Interviewer: The target is a DUF861 domain-containing protein from Pigmentiphaga aceris.

Target sequence: MPVTVLSQTSTVALPEDGPLLASLTDPASRTGTLHIPLEGAGDNRTGVWECTPGRFARQLKNAELMHIVAGSCTFTPEGGEPHAISAGDTLFFPAHTRGMWEIHQTLRKVFVVFADIPEQ

Starting minibinder: DNLDQLKETLYKRAEKIVRSLLKAYKIKSFDKLKDFFEHSLSNIGFNFDDKEFYEFAIESAKEFYEKYKDEQ

The two are predicted to dock like this:
């Protein structure tokens, strides 16, 4: 089973998804997503995602680990304190996390979306 | 009206999402497609509290899954 290297994730071209459906700002943030399926990772989803400046609510279904490779944002969990986030930070969002994203500079992340909630 | 335009937009986005997922991953059931699709909706700011739009999105995803599932 090969080792996979995800090279230059801060700059790799991403397929465009288009504008967010429910952006709170105008122009709407636009996203791009490159799915990078990994052998041996089961049903976990992996890839690179990008989002342009804007503000929008987010409701996660699955737990997600995110490493920020470019840009900056503020994430405010529902009922919680805001978190300032920038390139170099790594985030773990539990399943069913709800909150507000505010993207200040085009944010790019390498992500793992977990198929199951880890036991703990 | 504005509601119909939003549904048309969502329908077109659902097709793009489903095709992208089927191209990228080995998905052999609608249950697995639905799981992946729901997270993709989250990534584009979908409001899961809107039950009418959620049902419409899932029905659209099922339509596109059946249409494209054999193109993997």

Designer: All structures and binding effects here are computed predictions, not measurements.

Interviewer: The first substitution in the binder is Tyr25 to Ser. What does the tyrosine touch?

Designer: From a loop, it packs against the target's His35, Pro37 and Arg45, and hydrogen-bonds to His35 and the Thr46 backbone. The serine design ranks far worse and is dropped. Serine only grazes Pro37, so it is probably too short to replace either the ring's packing or the hydroxyl's bonds.

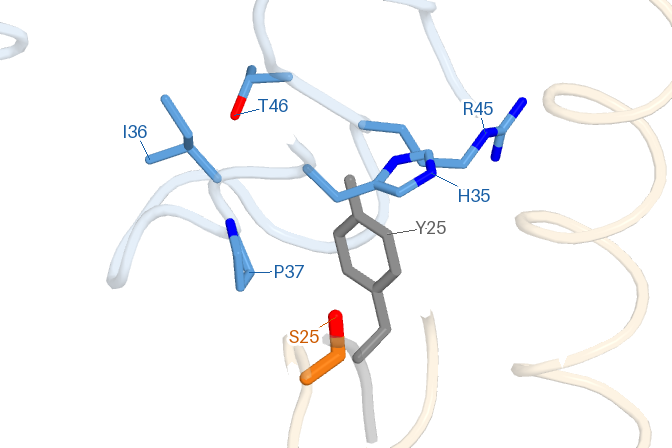
Tyr25 to Ser near the target's His35, Pro37 and Arg45, with the old side chain gray, the new one orange and target residues blue. These views use one predicted model apiece and draw its polar contacts as dashes; a bond that most other predictions lack is treated as absent in the text.

Interviewer: What about His39 to Leu, Asn43 to Tyr and Asn47 to His?

Designer: On helix 2, His39 hydrogen-bonds to the target's Glu64 and rests on Val113, while Asn43 bonds to Arg58. Asn47, in the following loop, bonds to Gln59. This ranks far worse than the start. Leu39 packs on Arg45 and Val113, Tyr43 takes over the Glu64 bond, and His47 lies against Ala57. Disrupted polar pairing may outweigh the added packing, though no single substitution can be blamed.

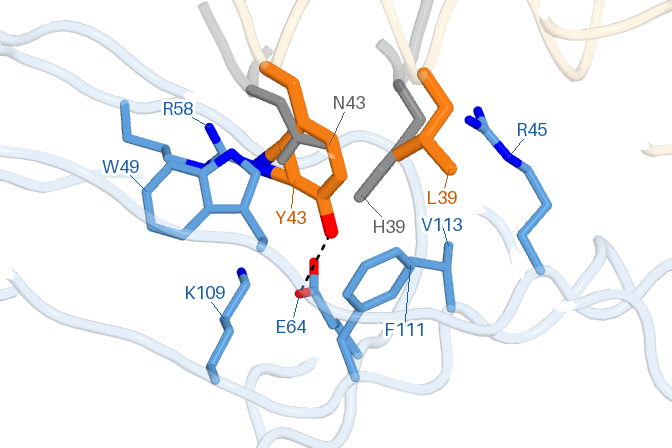
Asn43 to Tyr and His39 to Leu, with the target's Arg58, Glu64, Phe111 and Val113.

Interviewer: And Asp35 to Glu, Phe36 to Leu and Glu38 to Gln?

Designer: All sit on helix 2. Asp35 forms salt bridges with the target's Arg45 and Lys61, Glu38 pairs with Lys61 too, and Phe36 packs on Asp43 and Arg45. The design ranks worse. Leu36 still meets Arg45, but Glu35 and Gln38 form no salt bridges, which suggests that this basic patch favors well-placed acids.

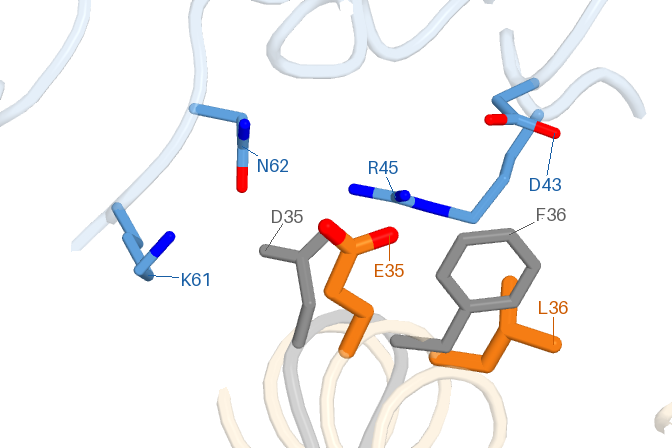
Asp35 to Glu and Phe36 to Leu beside the target's Asp43, Arg45 and Lys61.

Interviewer: Suppose we take Lys32 to Phe, Phe36 to Ile and Asp49 to Thr.

Designer: Lys32, on helix 2, pairs with the target's Asp43, and the loop's Asp49 with Arg98. Phe36 lies on Asp43 and Arg45. The result ranks far worse. Phe32 and Ile36 keep some packing, but Thr49 has no stable contact, and losing both charge pairs is a plausible cost.

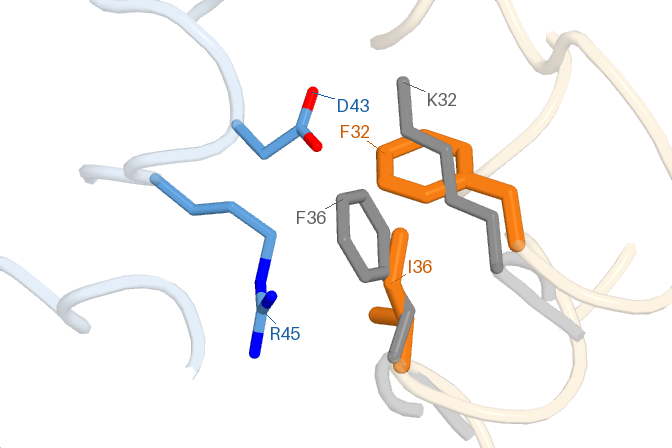
Phe36 to Ile and Lys32 to Phe, with the target's Asp43 and Arg45.

Interviewer: What does Phe36 to Tyr do alone?

Designer: It adds a hydroxyl to the ring lying on the target's Asp43 and Arg45. The ranking is about the same, so the start remains the working design. Tyrosine keeps the Arg45 contact, and either ring seems adequate there.

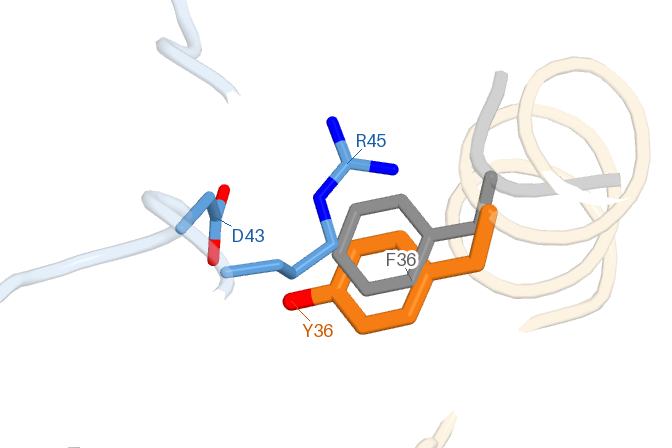
Phe36 to Tyr next to the target's Asp43 and Arg45.

Interviewer: How about Phe48 to Asn?

Designer: This loop residue packs on the target's Gln59 and bonds to it through its backbone. The substitution ranks better and enters the working design. Asn48 hydrogen-bonds to Gln59, as suits two amides. Elsewhere, the binder's Phe36 and His39 gain hydrogen bonds while Asp35 and Ser42 each lose a polar contact, so the benefit may not be local.

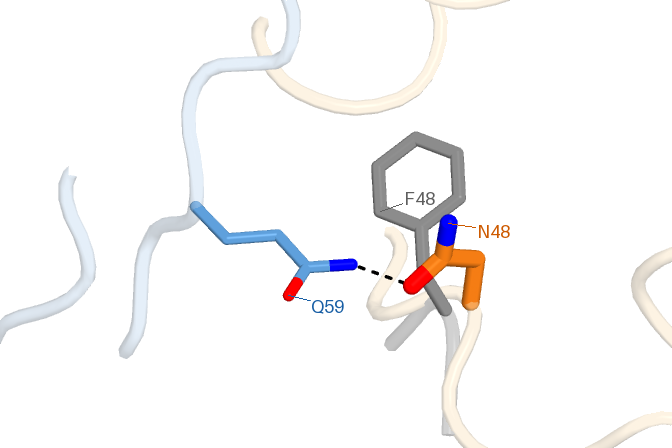
Phe48 to Asn beside the target's Gln59.

Interviewer: From there, Asp35 to Glu, His39 to Asn and Asn47 to Leu?

Designer: Asp35 now pairs with the target's Lys61 and sits near the like-charged Asp116. His39 contacts Leu60, Asn62, Glu64 and Val113, while Asn47 only skims Ala57 through Gln59. This one ranks worse. Glu35 reaches Arg45 but presses on Asp116, and Leu47 packs on Ala57 and Arg58. Asn39 keeps only Val113, so the histidine's wider network may be missed.

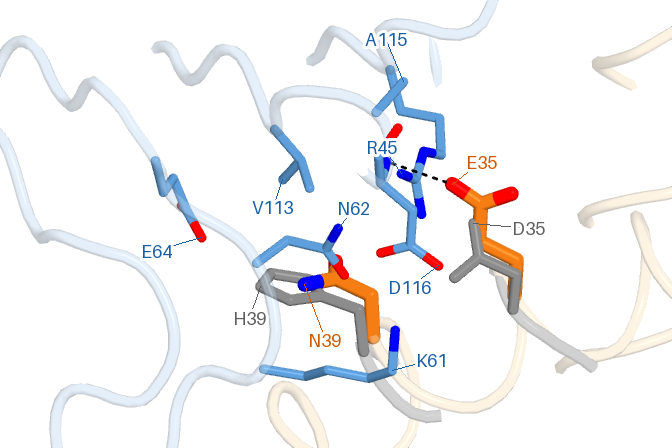
His39 to Asn and Asp35 to Glu among the target's Arg45, Lys61, Glu64, Val113 and Asp116.

Interviewer: What of Arg13 to Tyr, Ser42 to Gly and Ile44 to Met?

Designer: Arg13, on helix 1, bonds to the backbone of the target's Asp17 and Pro19. On helix 2, Ser42 bonds to Arg58 and Gln59, and Ile44 makes a backbone-to-backbone bond with the target's Leu21. Together they rank worse. Tyr13 keeps the Pro19 bond, but Gly42 and Met44 hardly engage the target. Losing those anchors probably loosens the end of helix 2.

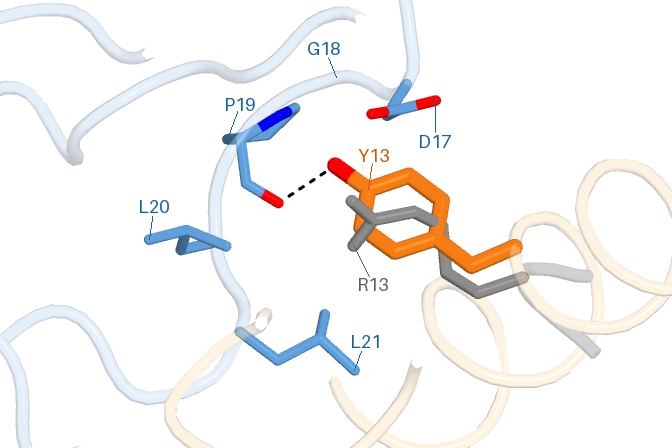
Arg13 to Tyr, with the target's Asp17, Pro19 and Leu21.

Interviewer: Then Phe36 to Tyr, Asn43 to Gln and Ile44 to Gln?

Designer: Phe36 contacts the target's Asp43 and Arg45, Asn43 bonds to Arg58, and Ile44 holds the target's Leu21. The combination ranks better, and all three carry forward. Gln43 packs on Trp49, bonds to it through the backbone, and reaches Lys109. Gln44 keeps the Leu21 backbone bond and adds a bond to Asp17. Tyr36 stays on Arg45 and made little difference alone earlier, so the glutamines' polar reach is the likelier explanation.

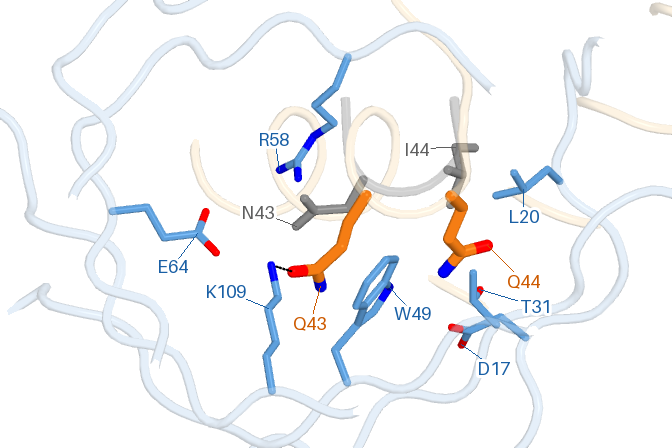
Asn43 to Gln and Ile44 to Gln near the target's Asp17, Trp49 and Lys109.

Interviewer: What happens with Tyr25 to Leu, Tyr36 to Lys and Asn47 to Gly?

Designer: Tyr25 spans the target's His35, Pro37, Arg45 and Thr46, Tyr36 covers Arg45, and Asn47 now bonds to the backbone of Ala57 and Gln59. Against the working design, this ranks far worse. Leu25 and Gly47 make only glancing contact, and Lys36 puts positive charge beside Arg45. Each could hurt, and leucine, like serine, appears unable to stand in for Tyr25.

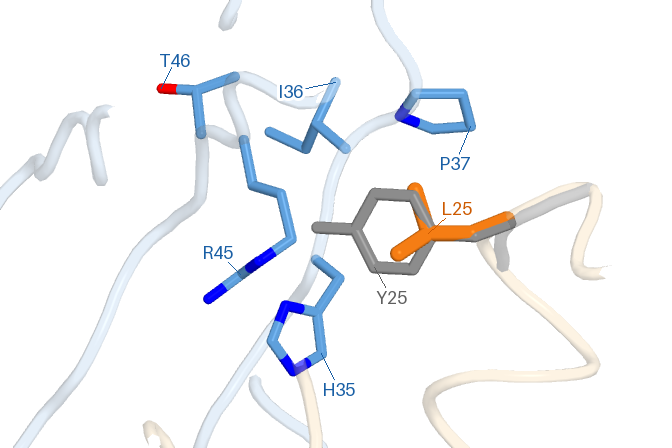
Tyr25 to Leu, with the target's His35, Pro37, Arg45 and Thr46.

Interviewer: And Tyr36 to Glu, Gln43 to Trp and Gly45 to Leu?

Designer: Tyr36 rests on the target's Arg45, Gln43 links Trp49 and Lys109, and the loop's Gly45 brushes target residues 20 to 22. The design ranks far worse. Glu36 gains a salt bridge to Arg45, but the binder's Asp35 loses its own. Leu45 meets the target's Leu21, and Trp43 packs among aromatic residues without glutamine's hydrogen bonds. Extra bulk apparently does not compensate.

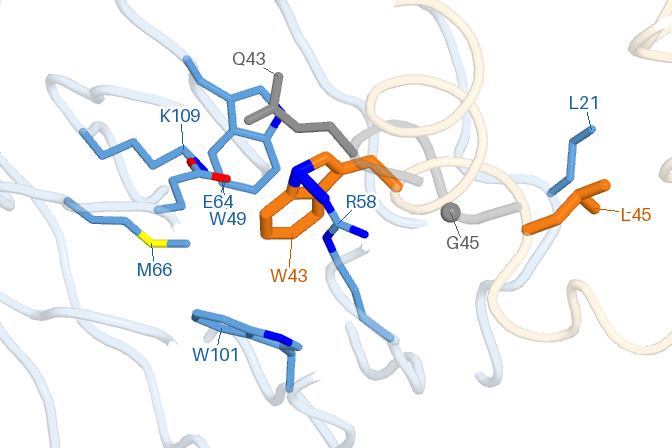
Gln43 to Trp and Gly45 to Leu near the target's Leu21, Trp49, Arg58 and Trp101.

Interviewer: What about Ser20 to Gln, Tyr36 to Glu and Gln43 to Val?

Designer: Ser20, on helix 1, just grazes the target's His35. Tyr36 and Gln43 still hold Arg45, Trp49 and Lys109. This also ranks far worse. Gln20 adds little, Glu36 again pairs with Arg45, and Val43 shifts to Arg58 and Leu60. Giving up Trp49 and Lys109 may matter, as may losing the ring at binder position 36.

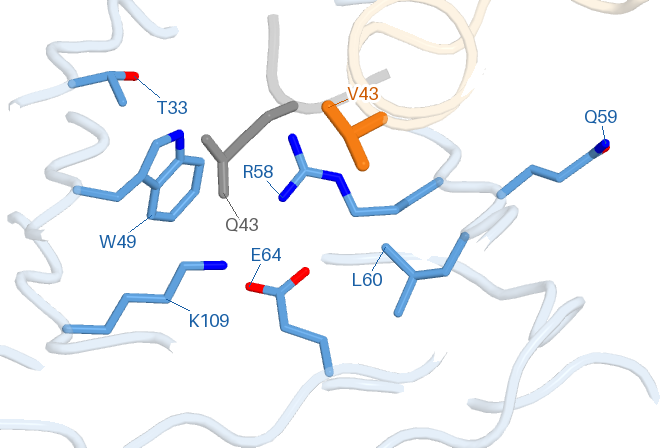
Gln43 to Val among the target's Trp49, Arg58, Leu60 and Lys109.

Interviewer: How do Leu10 to Ser, Ala24 to Glu and Lys32 to Arg fare?

Designer: On helix 1, Leu10 lightly touches the target's Leu21 and Ala24 packs on His35. Lys32 pairs with Asp43. They rank far worse. Ser10 loses contact, while Glu24 and Arg32 keep their partners. Nearby, the binder's Leu21 leaves His35 and Tyr25 loses its Thr46 bond, hinting that helix 1 sits less well.

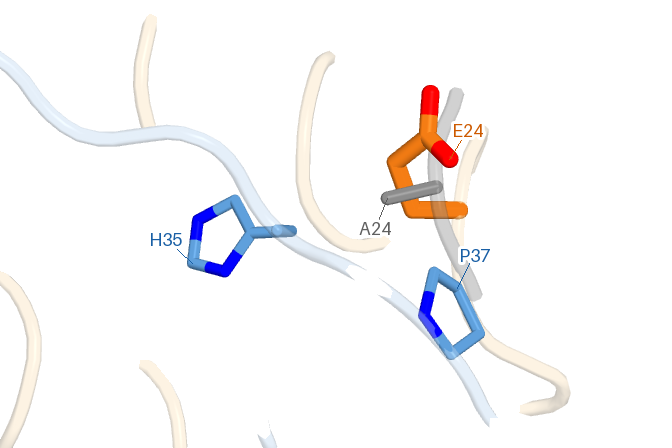
Ala24 to Glu beside the target's His35 and Pro37.

Interviewer: And Leu21 to Phe, Ser40 to Met and Phe46 to Gln?

Designer: The binder's Leu21, on helix 1, packs on the target's His35, which Ser40 on helix 2 brushes. Phe46, in the loop, packs on the target's Leu21. The design ranks far worse, and its placement on the target is too uncertain for contacts to explain why.

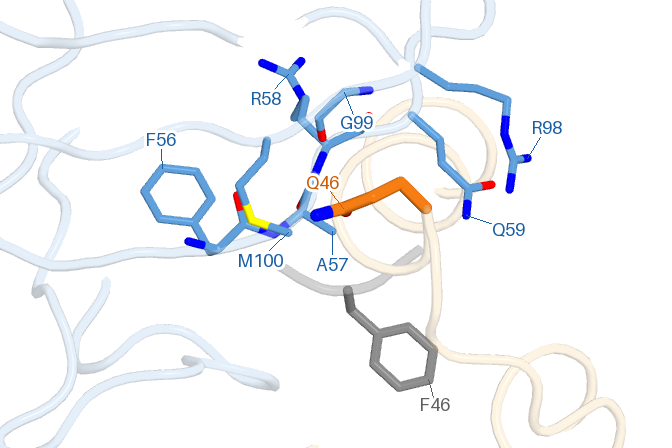
Phe46 to Gln, overlaid on the earlier design's pose, with the target's Phe56, Arg58 and Gln59.

Interviewer: What about Asp4 to Glu?

Designer: Asp4 lies early in helix 1, with no lasting target contact. The ranking is essentially unchanged, and the working design stays. Glu4 keeps the charge and is equally uninvolved, which probably explains it.

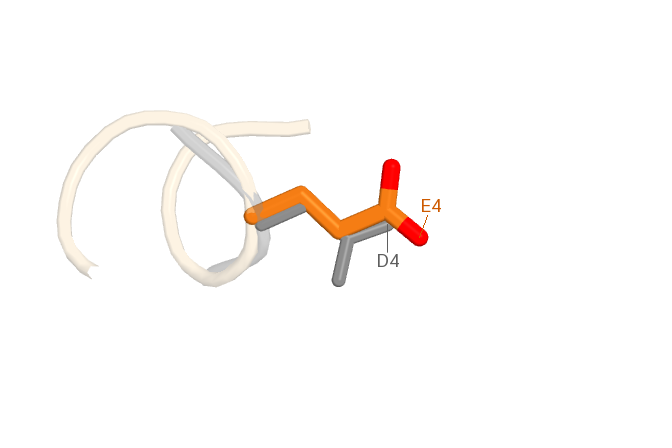
Asp4 to Glu, with no target residue near enough to draw.

Interviewer: Suppose we combine Ala24 to Lys, Gln43 to His and Asn47 to Asp.

Designer: Ala24 sits on the target's His35, Gln43 holds Trp49 and Lys109, and Asn47 lies along Ala57 through Gln59. That ranks far worse. Lys24 extends to Pro37, His43 keeps both partners and adds Arg58 and Phe111, and Asp47 bonds to Gln59. However, the binder's Arg13 and Tyr25 lose bonds to the target's backbone. As with glutamate, a long charged residue at position 24 may unsettle helix 1.

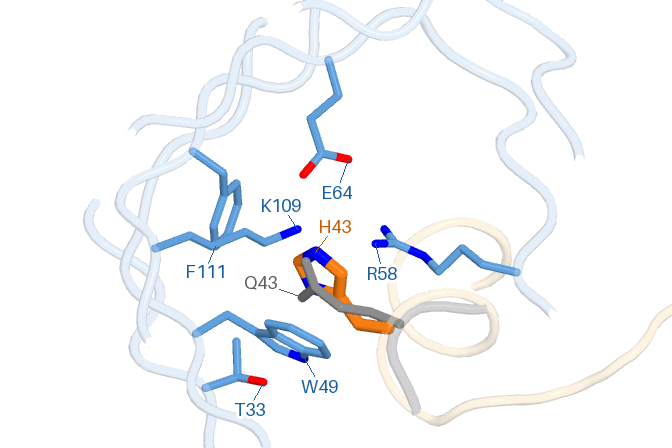
Gln43 to His, with the target's Trp49, Arg58, Lys109 and Phe111.

Interviewer: And Gln43 to His by itself?

Designer: The glutamine again starts on the target's Trp49 and Lys109. Alone, the substitution ranks worse, so the other two likely added to the previous drop. His43 keeps Trp49, packs on Phe111 and bonds to Arg58 and Glu64 instead of Lys109, while several binder contacts elsewhere lapse. The rigid ring may fit less easily than flexible glutamine.

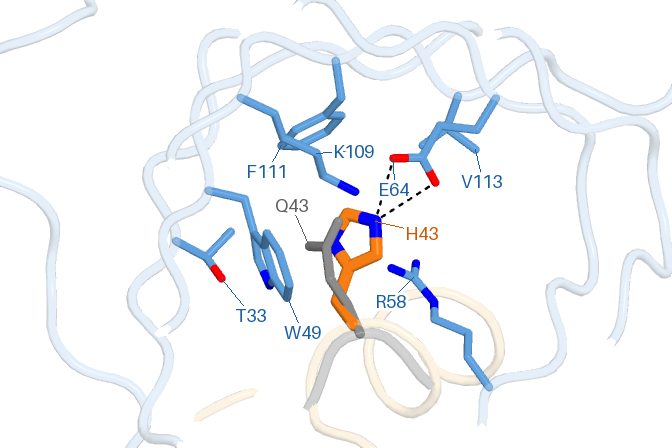
Gln43 to His among the target's Trp49, Arg58, Glu64 and Phe111.

Interviewer: What about Glu8 to Lys, Asn48 to Phe and Phe53 to Asn?

Designer: Glu8 on helix 1 and Phe53 on helix 3 have no stable target contacts, and Asn48 now only skims the target's Gln59. This ranks better and becomes the working design. Phe48 regains its packing and backbone bond with Gln59, and the binder's Asp49 pairs with Arg98, though Asn47 loses contacts. Lys8 and Asn53 remain off the interface. Since removing Phe48 helped earlier, either context matters or those two act indirectly, and the contacts cannot settle which.

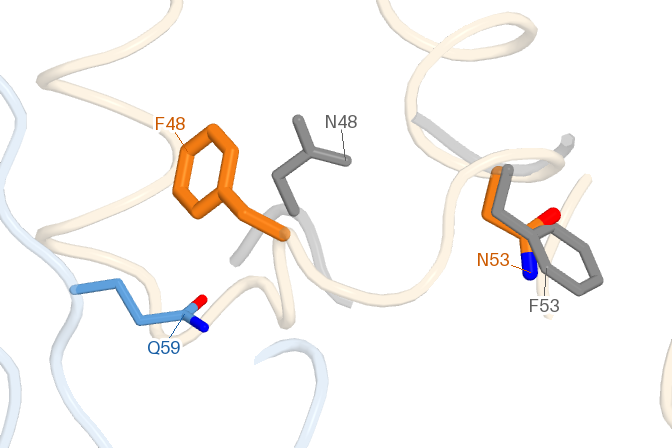
Asn48 to Phe and Phe53 to Asn, with the target's Gln59.

Interviewer: Which design is best overall?

Designer: That one, which ranks far better than the start and has a confidently predicted interface. It carries Glu8 to Lys, Phe36 to Tyr, Asn43 to Gln, Ile44 to Gln and Phe53 to Asn, with Phe48 restored.

Final sequence: DNLDQLKKTLYKRAEKIVRSLLKAYKIKSFDKLKDYFEHSLSQQGFNFDDKENYEFAIESAKEFYEKYKDEQ

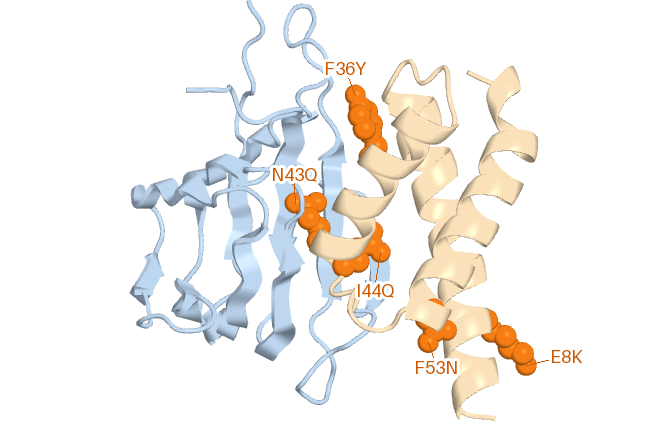
The final complex, with the target pale blue, the binder pale orange and side chains that differ from the start as orange spheres.

Interviewer: So what does this target want from a binder?

Designer: The predictions favor tyrosine at binder position 25, against the target's His35, Pro37 and Arg45, and an aromatic ring at 36 over Arg45. Glutamine is favored at 43, reaching Trp49 and Lys109, and the best design has another at 44, by Asp17 and Leu21.

Grouped substitutions give weaker support for keeping the binder's Arg13, His39 and Ser42 as hydrogen-bonding anchors, and for matching charges: Lys32 to the target's Asp43, Asp35 and Glu38 to its Arg45 and Lys61, and Asp49 to its Arg98. Position 48 can meet Gln59 with phenylalanine or asparagine, depending on context.

The predictions argue against shrinking Tyr25 or swapping Gln43 for histidine. More tentatively, they disfavor tryptophan or valine at 43, charged residues at 24 or 36, and trading polar anchors for bulk.